# Editing a Two-Helix Minibinder Against a Flavin Reductase Family Protein

The target is RutF, an NADH-FMN oxidoreductase of the flavin reductase (DIM6/NTAB) family from *Micromonospora*; the sequence used may be only one domain of it. Enzymes of this family use NADH to reduce flavin.

Target sequence: MNEPPPAPASHQPLRPLWVCRIDAYPWPCADARLHLTAEFRGRTLALTLFLATHYVEALGDLHTIDPELGAPPDSRVLYERFLGWVPVRRHE

The binder is a 65-residue minibinder whose two interface helices are joined by a loop.

Starting design: NENGETEEERRRRERREELLRAAFEAFELVFRSIEEKGLKSPETRRLQRDFLTKANEYVAFAKSQ

Backbone model:
């Protein structure tokens, strides 16, 4: 990606709640998924790694929020949210 | 050289692949530690930090290209 940095107009997560800064859906939102798919075309392992880092950070953030505001998501549910939409690769 | 890859290009490719593998190996350790010891275990938290360090190293290296 050349000149535009991750600007506020992009579909980036808003921590610590991990909603999309643009549309307020849980990140990665539909638009974020489309953008990431295009950005990482041909590099599915790199996309998976990128999302794995976000998953780990979201686990930490969502499990530190006051539980009286709501139970944090189960780690498997969060895994499916962050990583479950990425196509399966048989690439070695 | 017309053979398509200089020695420096080969070293960069091999280092990029090594960093990627190391990051995924670290992620597997995080996943296993969550299952065996729980998310709040100090070992799981240590492994999460190690994974993030390795993943960020890969990203920084990949962006420098």
């Amino acid at each position: 990606m050349n000149e535009p940095p991750p600007a506020p107009a992009s579909h980036q997560p808003l921590r610590p709640l991990w909603v999309c800064r643009i549309d307020a859906y849980p990140w990665p939102c539909a638009d974020a998924r489309l953008h990431l798919t295009a950005e990482f075309r041909g590099r599915t392992l790199a996309l998976t790694l990128f999302l794995a880092t976000h998953y780990v950070e979201a686990l930490g953030d969502l499990h530190t929020i006051d539980p009286e505001l709501g139970a944090p998501p189960d780690s498997r549910v969060l895994y499916e949210r962050f990583l479950g939409w990425v196509p399966v690769r048989r690439h070695e | 050289n017309e053979n398509g890859e200089t020695e420096e290009e080969r070293r960069r490719r091999e280092r990029r692949e090594e960093l990627l593998r190391a990051a995924f190996e670290a992620f597997e350790l995080v996943f296993r530690s969550i299952e065996e010891k729980g998310l709040k275990s100090p070992e799981t938290r240590r492994l999460q930090r190690d994974f993030l360090t390795k993943a960020n190293e890969y990203v920084a290296f990949a962006k420098s290209q």

The target site is helical. Leu45, Ala46, Leu49, Ala52, Val56 and Leu59 give it a greasy character, Tyr55, Tyr79 and Leu83 add to it, and Thr48, Thr53, His63 and Arg76 offer polar or charged groups. In the starting design, the binder's first helix placed Leu20, Ala23, Phe24 and Phe27 on this surface, and its second placed Gln48, Phe51, Leu52, Ala55 and Tyr58 there. Leu39, in the loop, met target Leu59 and His63.

Structures and outcomes alike are computed, not measured: each candidate was judged by comparing its modelled interface with that of the template, the best design so far.

## Q48N + L52I

The first candidate edited two neighboring positions on the binder's second helix. Gln48 lay against target Val56, and Leu52 against target Thr53 and Val56. Q48N shortened a polar side chain; L52I kept the size of a hydrophobic one but changed its branching.

The pair was predicted to be deleterious, so the template stayed as it was. The model did not place this candidate reliably, so its new contacts cannot be read, nor can the loss be assigned to either edit.

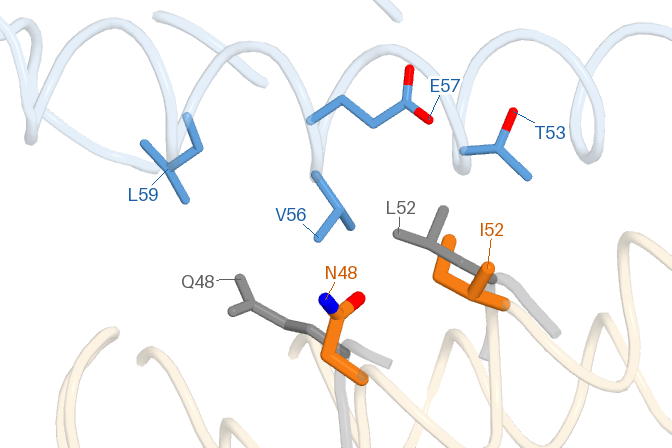
Q48N and L52I beside target residues Thr53, Val56, Glu57 and Leu59, with the old side chains in gray, the new ones in orange and the target's in blue. Dashes in these pictures mark polar contacts in a single prediction; the description keeps to bonds found in a majority of the models.

## F27V + I34A + F51W

Binder Phe27 reached target Ala52, Tyr55, Val56, Tyr79 and Leu83, while Phe51 covered target Leu49, Ala52, Thr53 and Val56. Ile34 only grazed target Leu59 and Ser75. The candidate trimmed Phe27 and Ile34 and enlarged Phe51.

Predicted binding was greatly reduced, and the template was kept. No dependable placement emerged. Lost bulk at Phe27 is a plausible contributor, since that side chain touched five target residues, but the three edits were not separated.

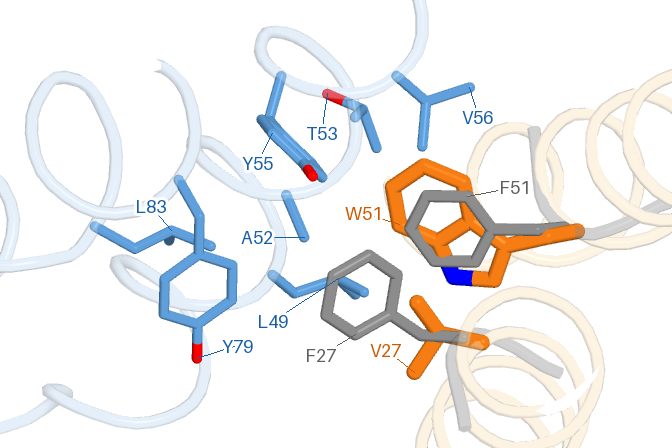
F27V and F51W, laid onto the earlier design's pose, near target residues Leu49, Ala52, Thr53, Tyr55, Val56, Tyr79 and Leu83.

## L39Y + F51E + A55Q

This candidate changed binder Leu39, which met target Leu59 and His63; Phe51, which met target Leu49, Ala52, Thr53 and Val56; and Ala55, which met target Leu49. The edits brought in an aromatic ring with a hydroxyl, a negative charge and a longer polar chain.

The combination was predicted to be strongly harmful and was not carried forward. Its pose was too uncertain to show new contacts. A charge at position 51 would probably sit poorly among hydrophobic neighbors, though its share of the loss is unknown.

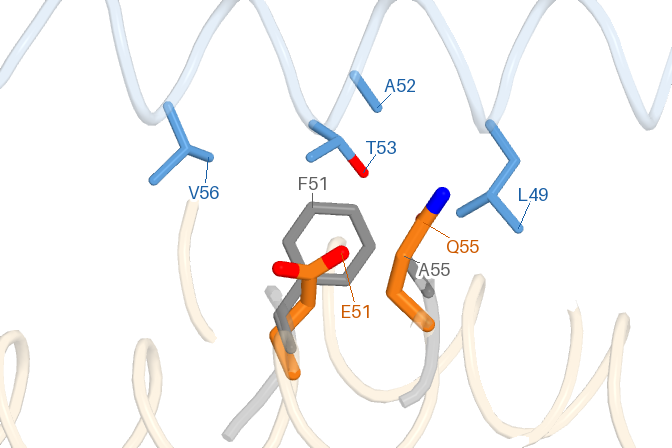
F51E and A55Q near target residues Leu49, Ala52, Thr53 and Val56.

## F27H + L39W + F51M

The same starting contacts were at stake at binder positions 27, 39 and 51. F27H replaced a hydrophobic ring with a smaller, more polar one, L39W added bulk in the loop, and F51M exchanged an aromatic side chain for a flexible one.

Predicted binding again fell sharply, leaving the template untouched. With no trustworthy pose, the contacts do not explain how the loss was divided. One likely factor is the polarity of His27 in a mostly greasy pocket.

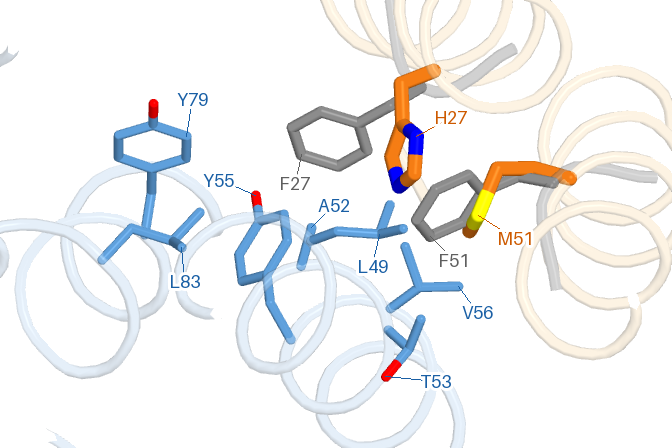
F27H and F51M, laid onto the earlier design's pose, near target residues Leu49, Ala52, Thr53, Tyr55, Val56, Tyr79 and Leu83.

## L39P + Q48A

Here the binder's loop residue Leu39, against target Leu59 and His63, became proline, and Gln48, against target Val56, became alanine.

The pair was predicted to be highly beneficial. Both edits were carried forward into a new template. Pro39 kept both of its predecessor's contacts, Ala48 made only a slight one with target Val56, and binder Ile34 now packed against target Leu59. Proline's rigidity may have steadied the loop, but the two edits were never tested apart.

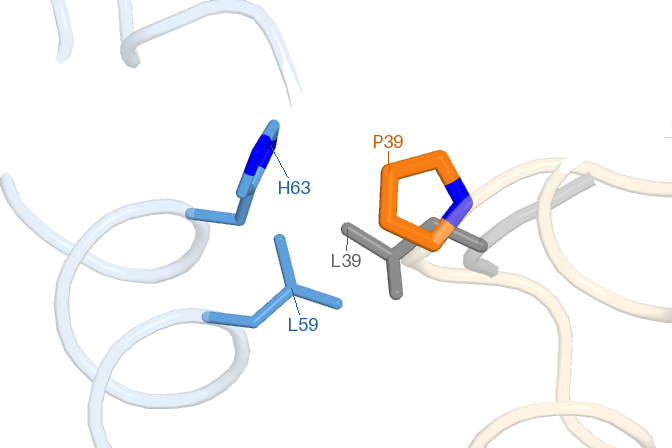
L39P in the binder's loop, with target residues Leu59 and His63.

## F24W + K40H + R45Q

In the new template, binder Phe24 packed against target Thr48 and Leu49, Lys40 lay against target His63, and Arg45 came only marginally near target Thr64. The edits introduced a larger aromatic ring, an imidazole and an uncharged polar chain.

This candidate was predicted to be harmful, and the template did not change. Trp24 touched target Leu45 and Thr48 but not Leu49, while His40 gained a hydrogen bond to target His63. Gln45 made no lasting contact. Contacts from Ile34 to target Leu59, Pro39 to His63 and Ala55 to Leu49 also disappeared. Tryptophan's size may have disturbed the packing, but the trial does not isolate it.

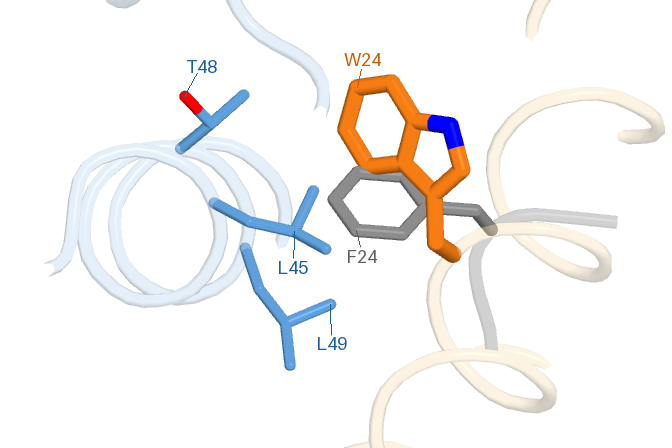
F24W near target residues Leu45, Thr48 and Leu49.

## L20V

Binder Leu20 packed against target Leu45 from the first helix. Valine is also hydrophobic, but shorter.

On its own, the edit was predicted to be strongly deleterious, so Leu20 remained in the template. Val20 held no steady contact with the target. The likely reason is reach: the shorter side chain left target Leu45 uncovered.

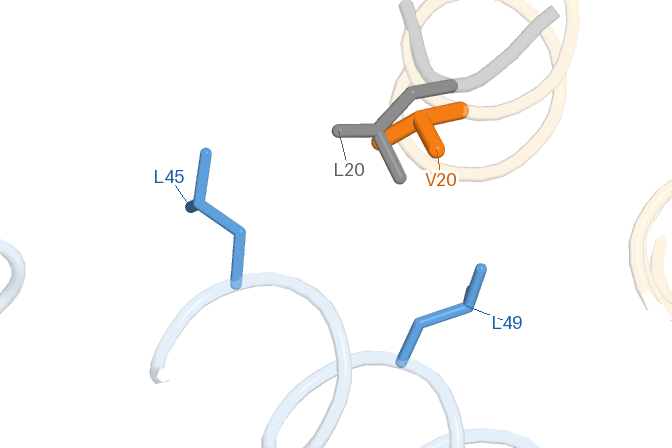
L20V near target residues Leu45 and Leu49.

## F24V

Phe24 in the binder still packed against target Thr48 and Leu49. This single edit replaced its ring with the small, branched side chain of valine.

Predicted binding was much reduced, and Phe24 was retained. Val24 made only a faint contact with target Leu45, having lost both earlier partners. Too little hydrophobic surface is the simplest inference.

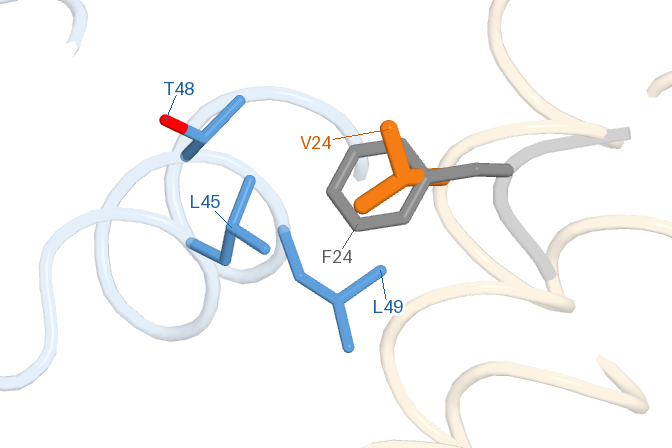
F24V near target residues Leu45, Thr48 and Leu49.

## K40H

This candidate tested K40H alone. The binder's Lys40, in the loop, packed against target His63; histidine would replace its long charged chain with a compact ring.

The edit was predicted to be beneficial, and His40 joined the template. It both packed against target His63 and hydrogen-bonded to it, which may explain the gain. Around it, Pro39 exchanged target His63 for Ser75, and Ile34 lost target Leu59.

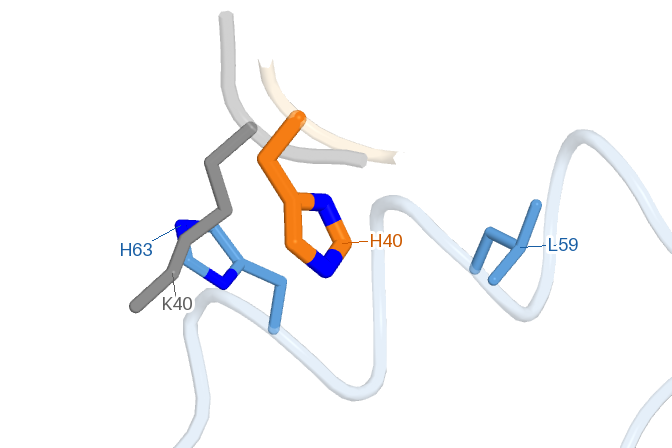
K40H in the binder's loop, with target residues Leu59 and His63.

## F27Y + F31V

Binder Phe27 still touched target Ala52, Tyr55, Val56, Tyr79 and Leu83, and Phe31, one turn along the helix, packed against target Tyr79. F27Y added a hydroxyl; F31V removed a ring.

Together they were predicted to be severely harmful, and neither was adopted. Tyr27 kept only target Ala52 and Val56, and Val31 had no steady contact. The added polarity at 27 and lost bulk at 31 are both credible causes, but they cannot be weighed separately.

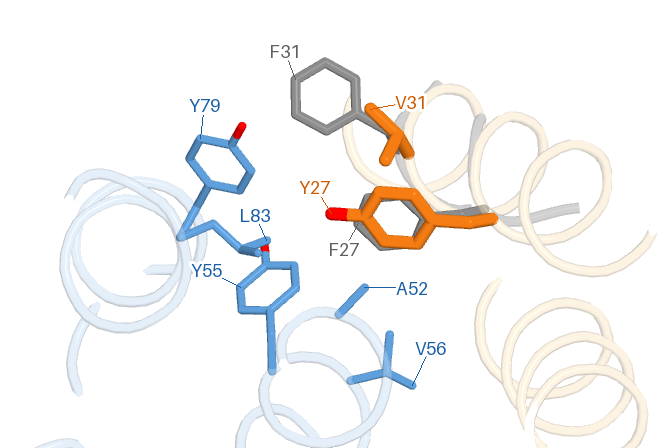
F27Y and F31V near target residues Ala52, Tyr55, Val56, Tyr79 and Leu83.

## F24L + V59S

With the current template, binder Phe24 packed against target Leu45, Thr48 and Leu49. Val59, on the second helix, had no steady target contact. The candidate put leucine at 24 and serine at 59.

Predicted binding was essentially unchanged, so the template stood. Leu24 held target Leu45 and Leu49 but not Thr48. Contacts from Pro39 to target Ser75 and from Leu52 to Glu57 also went. Leucine probably supplied enough hydrophobic reach to replace much of the ring's packing.

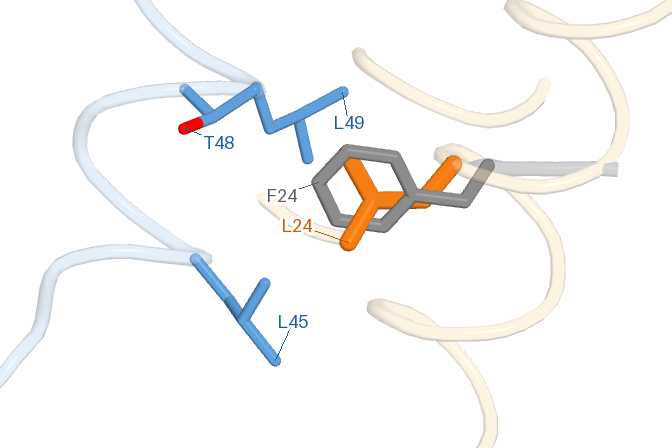
F24L near target residues Leu45, Thr48 and Leu49.

## F24L + F31L + A55S

F24L returned with two companions. Binder Phe24 packed against target Leu45, Thr48 and Leu49, Phe31 against target Tyr79, and Ala55 against target Leu49. The edits replaced two rings with leucines and gave position 55 a small hydroxyl.

The trio was predicted to be helpful, and all three edits entered the template. Leu24 and Leu31 preserved their predecessors' contacts, and Ser55 formed a hydrogen bond to target Thr53, though Leu52 lost target Glu57. The new hydrogen bond may have helped, but no single edit can claim the gain.

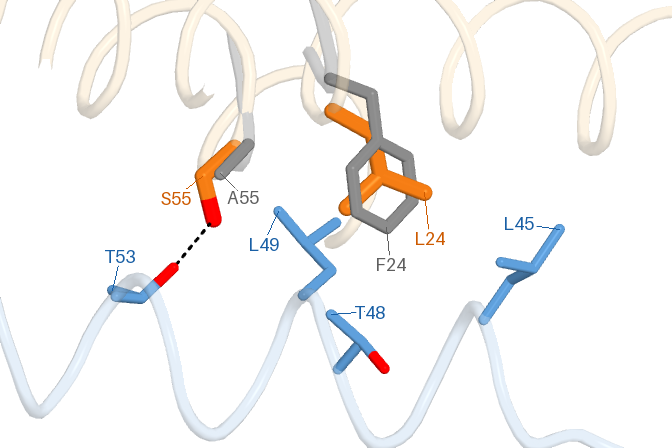
F24L and A55S near target residues Leu45, Thr48, Leu49 and Thr53.

## F27I

This edit isolated a change at binder Phe27, whose five target partners were still Ala52, Tyr55, Val56, Tyr79 and Leu83. Isoleucine is hydrophobic but has no ring.

It was predicted to be strongly deleterious, and Phe27 stayed. Ile27 touched only target Ala52. Hydrophobicity alone was evidently insufficient in the model; the missing aromatic breadth is the probable reason.

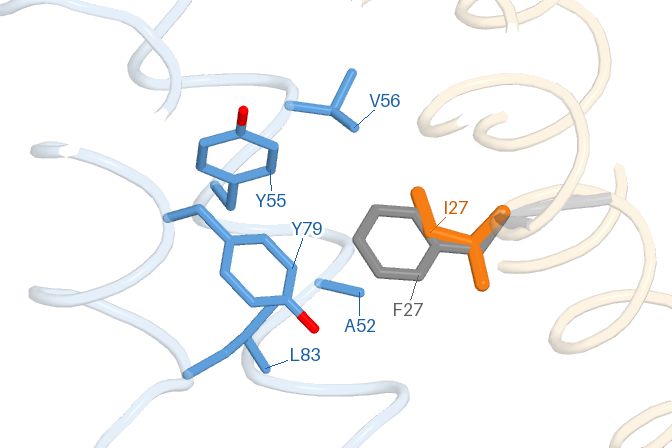
F27I near target residues Ala52, Tyr55, Val56, Tyr79 and Leu83.

## L20F + F27Y + L52M

In the template, binder Leu20 packed against target Leu45, Ala46 and Leu49, Phe27 against its five partners, and Leu52 against target Thr53 and Val56. The candidate enlarged the first, added a hydroxyl to the second and made the third more flexible.

Predicted binding dropped steeply, and none of the edits was kept. Phe20 preserved all its contacts, but Tyr27 retained only target Ala52, and Met52 exchanged target Val56 for Glu57. Leu24, Leu31 and Ile34 also lost their contacts with target Leu45, Tyr79 and Tyr55, respectively. The shrunken contact at 27 is a likely contributor, not an isolated cause.

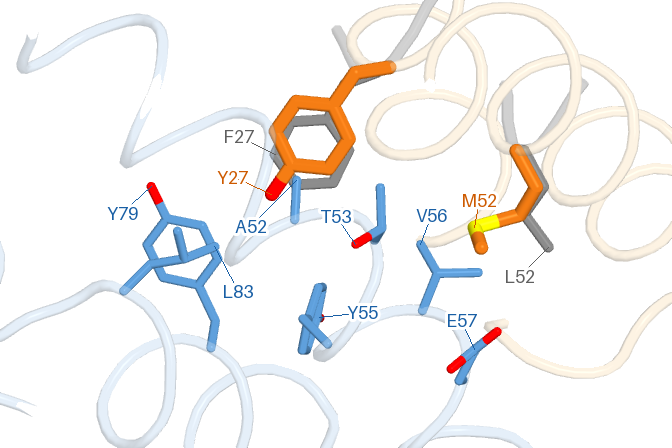
F27Y and L52M near target residues Ala52, Thr53, Tyr55, Val56, Glu57, Tyr79 and Leu83.

## E35D + H40L

Binder Glu35 formed a salt bridge with target Arg76, and His40 both packed against and hydrogen-bonded to target His63. E35D shortened the acid; H40L removed the polar ring.

The pair was predicted to be neutral, and the template was unchanged. Asp35 had no steady contact, presumably because it was too short. Leu40 still packed against target His63 without the hydrogen bond, and Ile34 regained target Leu59, which might have offset some of the losses.

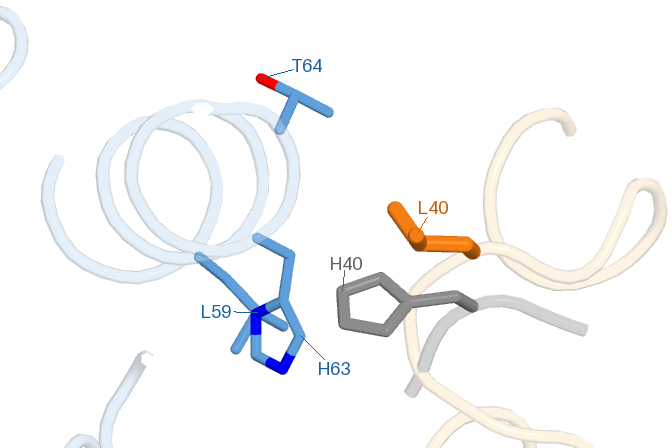
H40L near target residues Leu59, His63 and Thr64.

## P39Y

The binder's Pro39 now packed against target Ser75. Tyrosine offered a much larger, aromatic side chain at this loop position.

Tested alone, it was predicted to be harmless but no improvement, so proline remained. Tyr39 reached target Leu59, Gly60 and His63, while Ile34 lost target Tyr55 and His40 lost its hydrogen bond to His63. The new contacts probably balanced the lost ones.

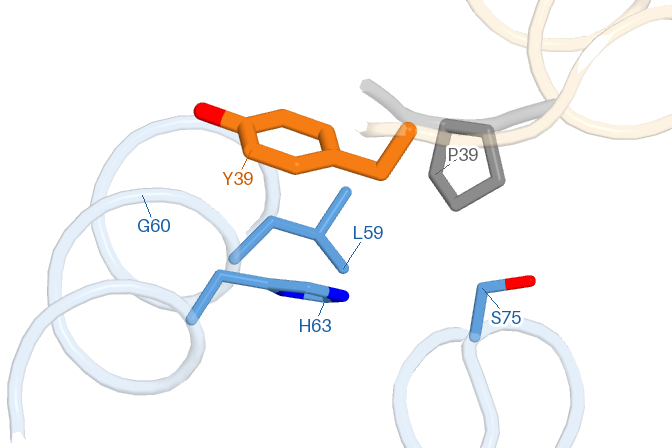
P39Y near target residues Leu59, Gly60, His63 and Ser75.

## L31I

Binder Leu31 packed against target Tyr79. Isoleucine offered similar size and hydrophobicity with different branching.

The model found the exchange neutral, and Leu31 stayed in the template. Ile31 maintained the contact with target Tyr79, consistent with the close similarity of the two side chains.

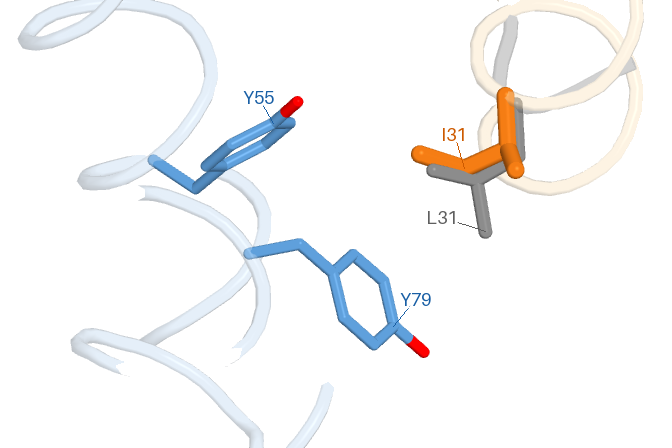
L31I near target residues Tyr55 and Tyr79.

## A23W + H40S

Binder Ala23 lay against target Leu49 on the first helix, while His40 packed against and hydrogen-bonded to target His63. The candidate placed a very large side chain at 23 and a small polar one at 40.

Predicted binding was reduced, and both original residues were kept. Trp23 touched target Leu49 and Phe50, but Leu20 lost target Leu45 and Leu49, and Phe51 lost Leu49. Ser40 kept the hydrogen bond without the packing, and Pro39 gained target His63. Crowding by tryptophan is a reasonable inference, though H40S may also have contributed.

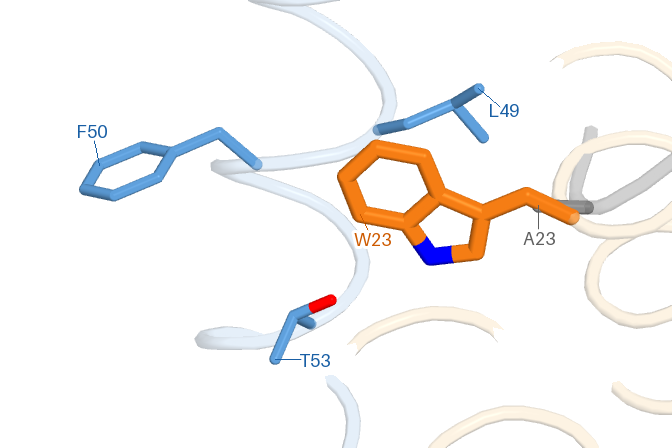
A23W near target residues Leu49, Phe50 and Thr53.

## E35D

The shorter acid was then examined alone. Binder Glu35 held a salt bridge with target Arg76; aspartate would keep the charge on a shorter side chain.

The edit was predicted to be neutral, so the template kept Glu35. Asp35 made no steady contact, probably for want of reach. In the model, then, losing this salt bridge carried no clear penalty.

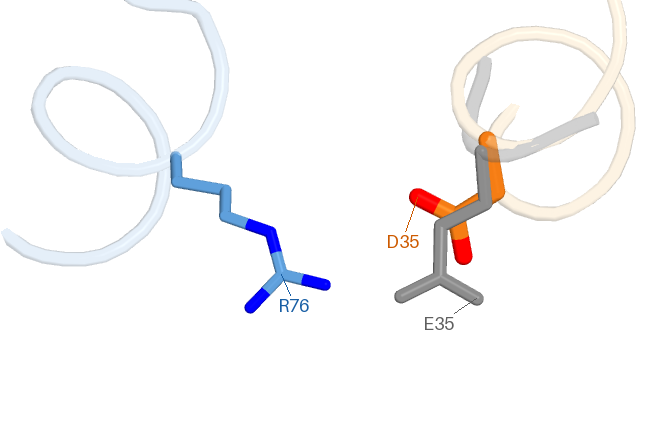
E35D near target residue Arg76.

## The final design

The best design overall was the template carrying L39P, Q48A, K40H, F24L, F31L and A55S. Its predicted binding was greatly improved over the starting design, with a confidently modelled interface.

Final design: NENGETEEERRRRERREELLRAALEAFELVLRSIEEKGPHSPETRRLARDFLTKSNEYVAFAKSQ

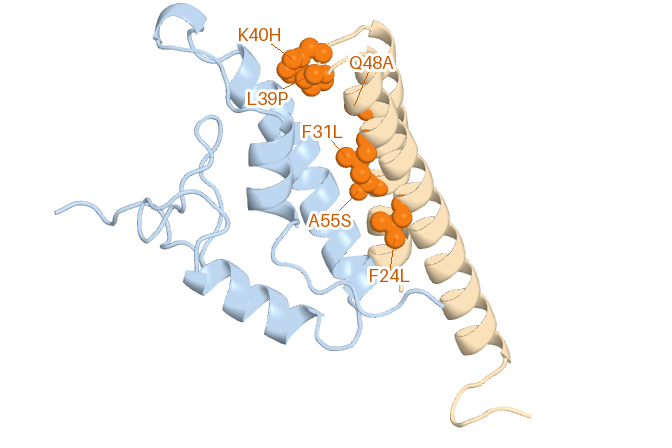
The whole final complex, with the target in pale blue, the binder in pale orange and the side chains that differ from the start as orange spheres.

## What this target wants from a binder

The predictions favor a hydrophobic first helix with well-matched side chains. Position 27 is its clearest anchor: phenylalanine spans target Ala52, Tyr55, Val56, Tyr79 and Leu83, and isoleucine alone was a large step down. Candidates with valine, histidine or tyrosine there also fared badly, though always alongside other edits. Leucine suits position 20, where valine was too short. At 24, leucine or phenylalanine is favored over valine, while tryptophan remains doubtful. Position 31 accepts leucine or isoleucine against target Tyr79, and small alanine at 23 looks safer than tryptophan.

In the loop, histidine at 40 is favored over lysine for meeting target His63. Proline at 39 belonged to a large predicted gain, but tyrosine later performed equally well there. Glutamate at 35 can pair with target Arg76, yet this appears optional.

On the second helix, the predictions favor keeping Phe51 and Leu52 against target Thr53 and Val56; their replacements all came in losing combinations, so the evidence is indirect. Alanine at 48 and serine at 55 arrived in successful combinations, the latter with a hydrogen bond to target Thr53. The main things to avoid are shortened side chains at 20 and 24, loss of the aromatic ring at 27 and, more tentatively, polar groups or excess bulk within the greasy center.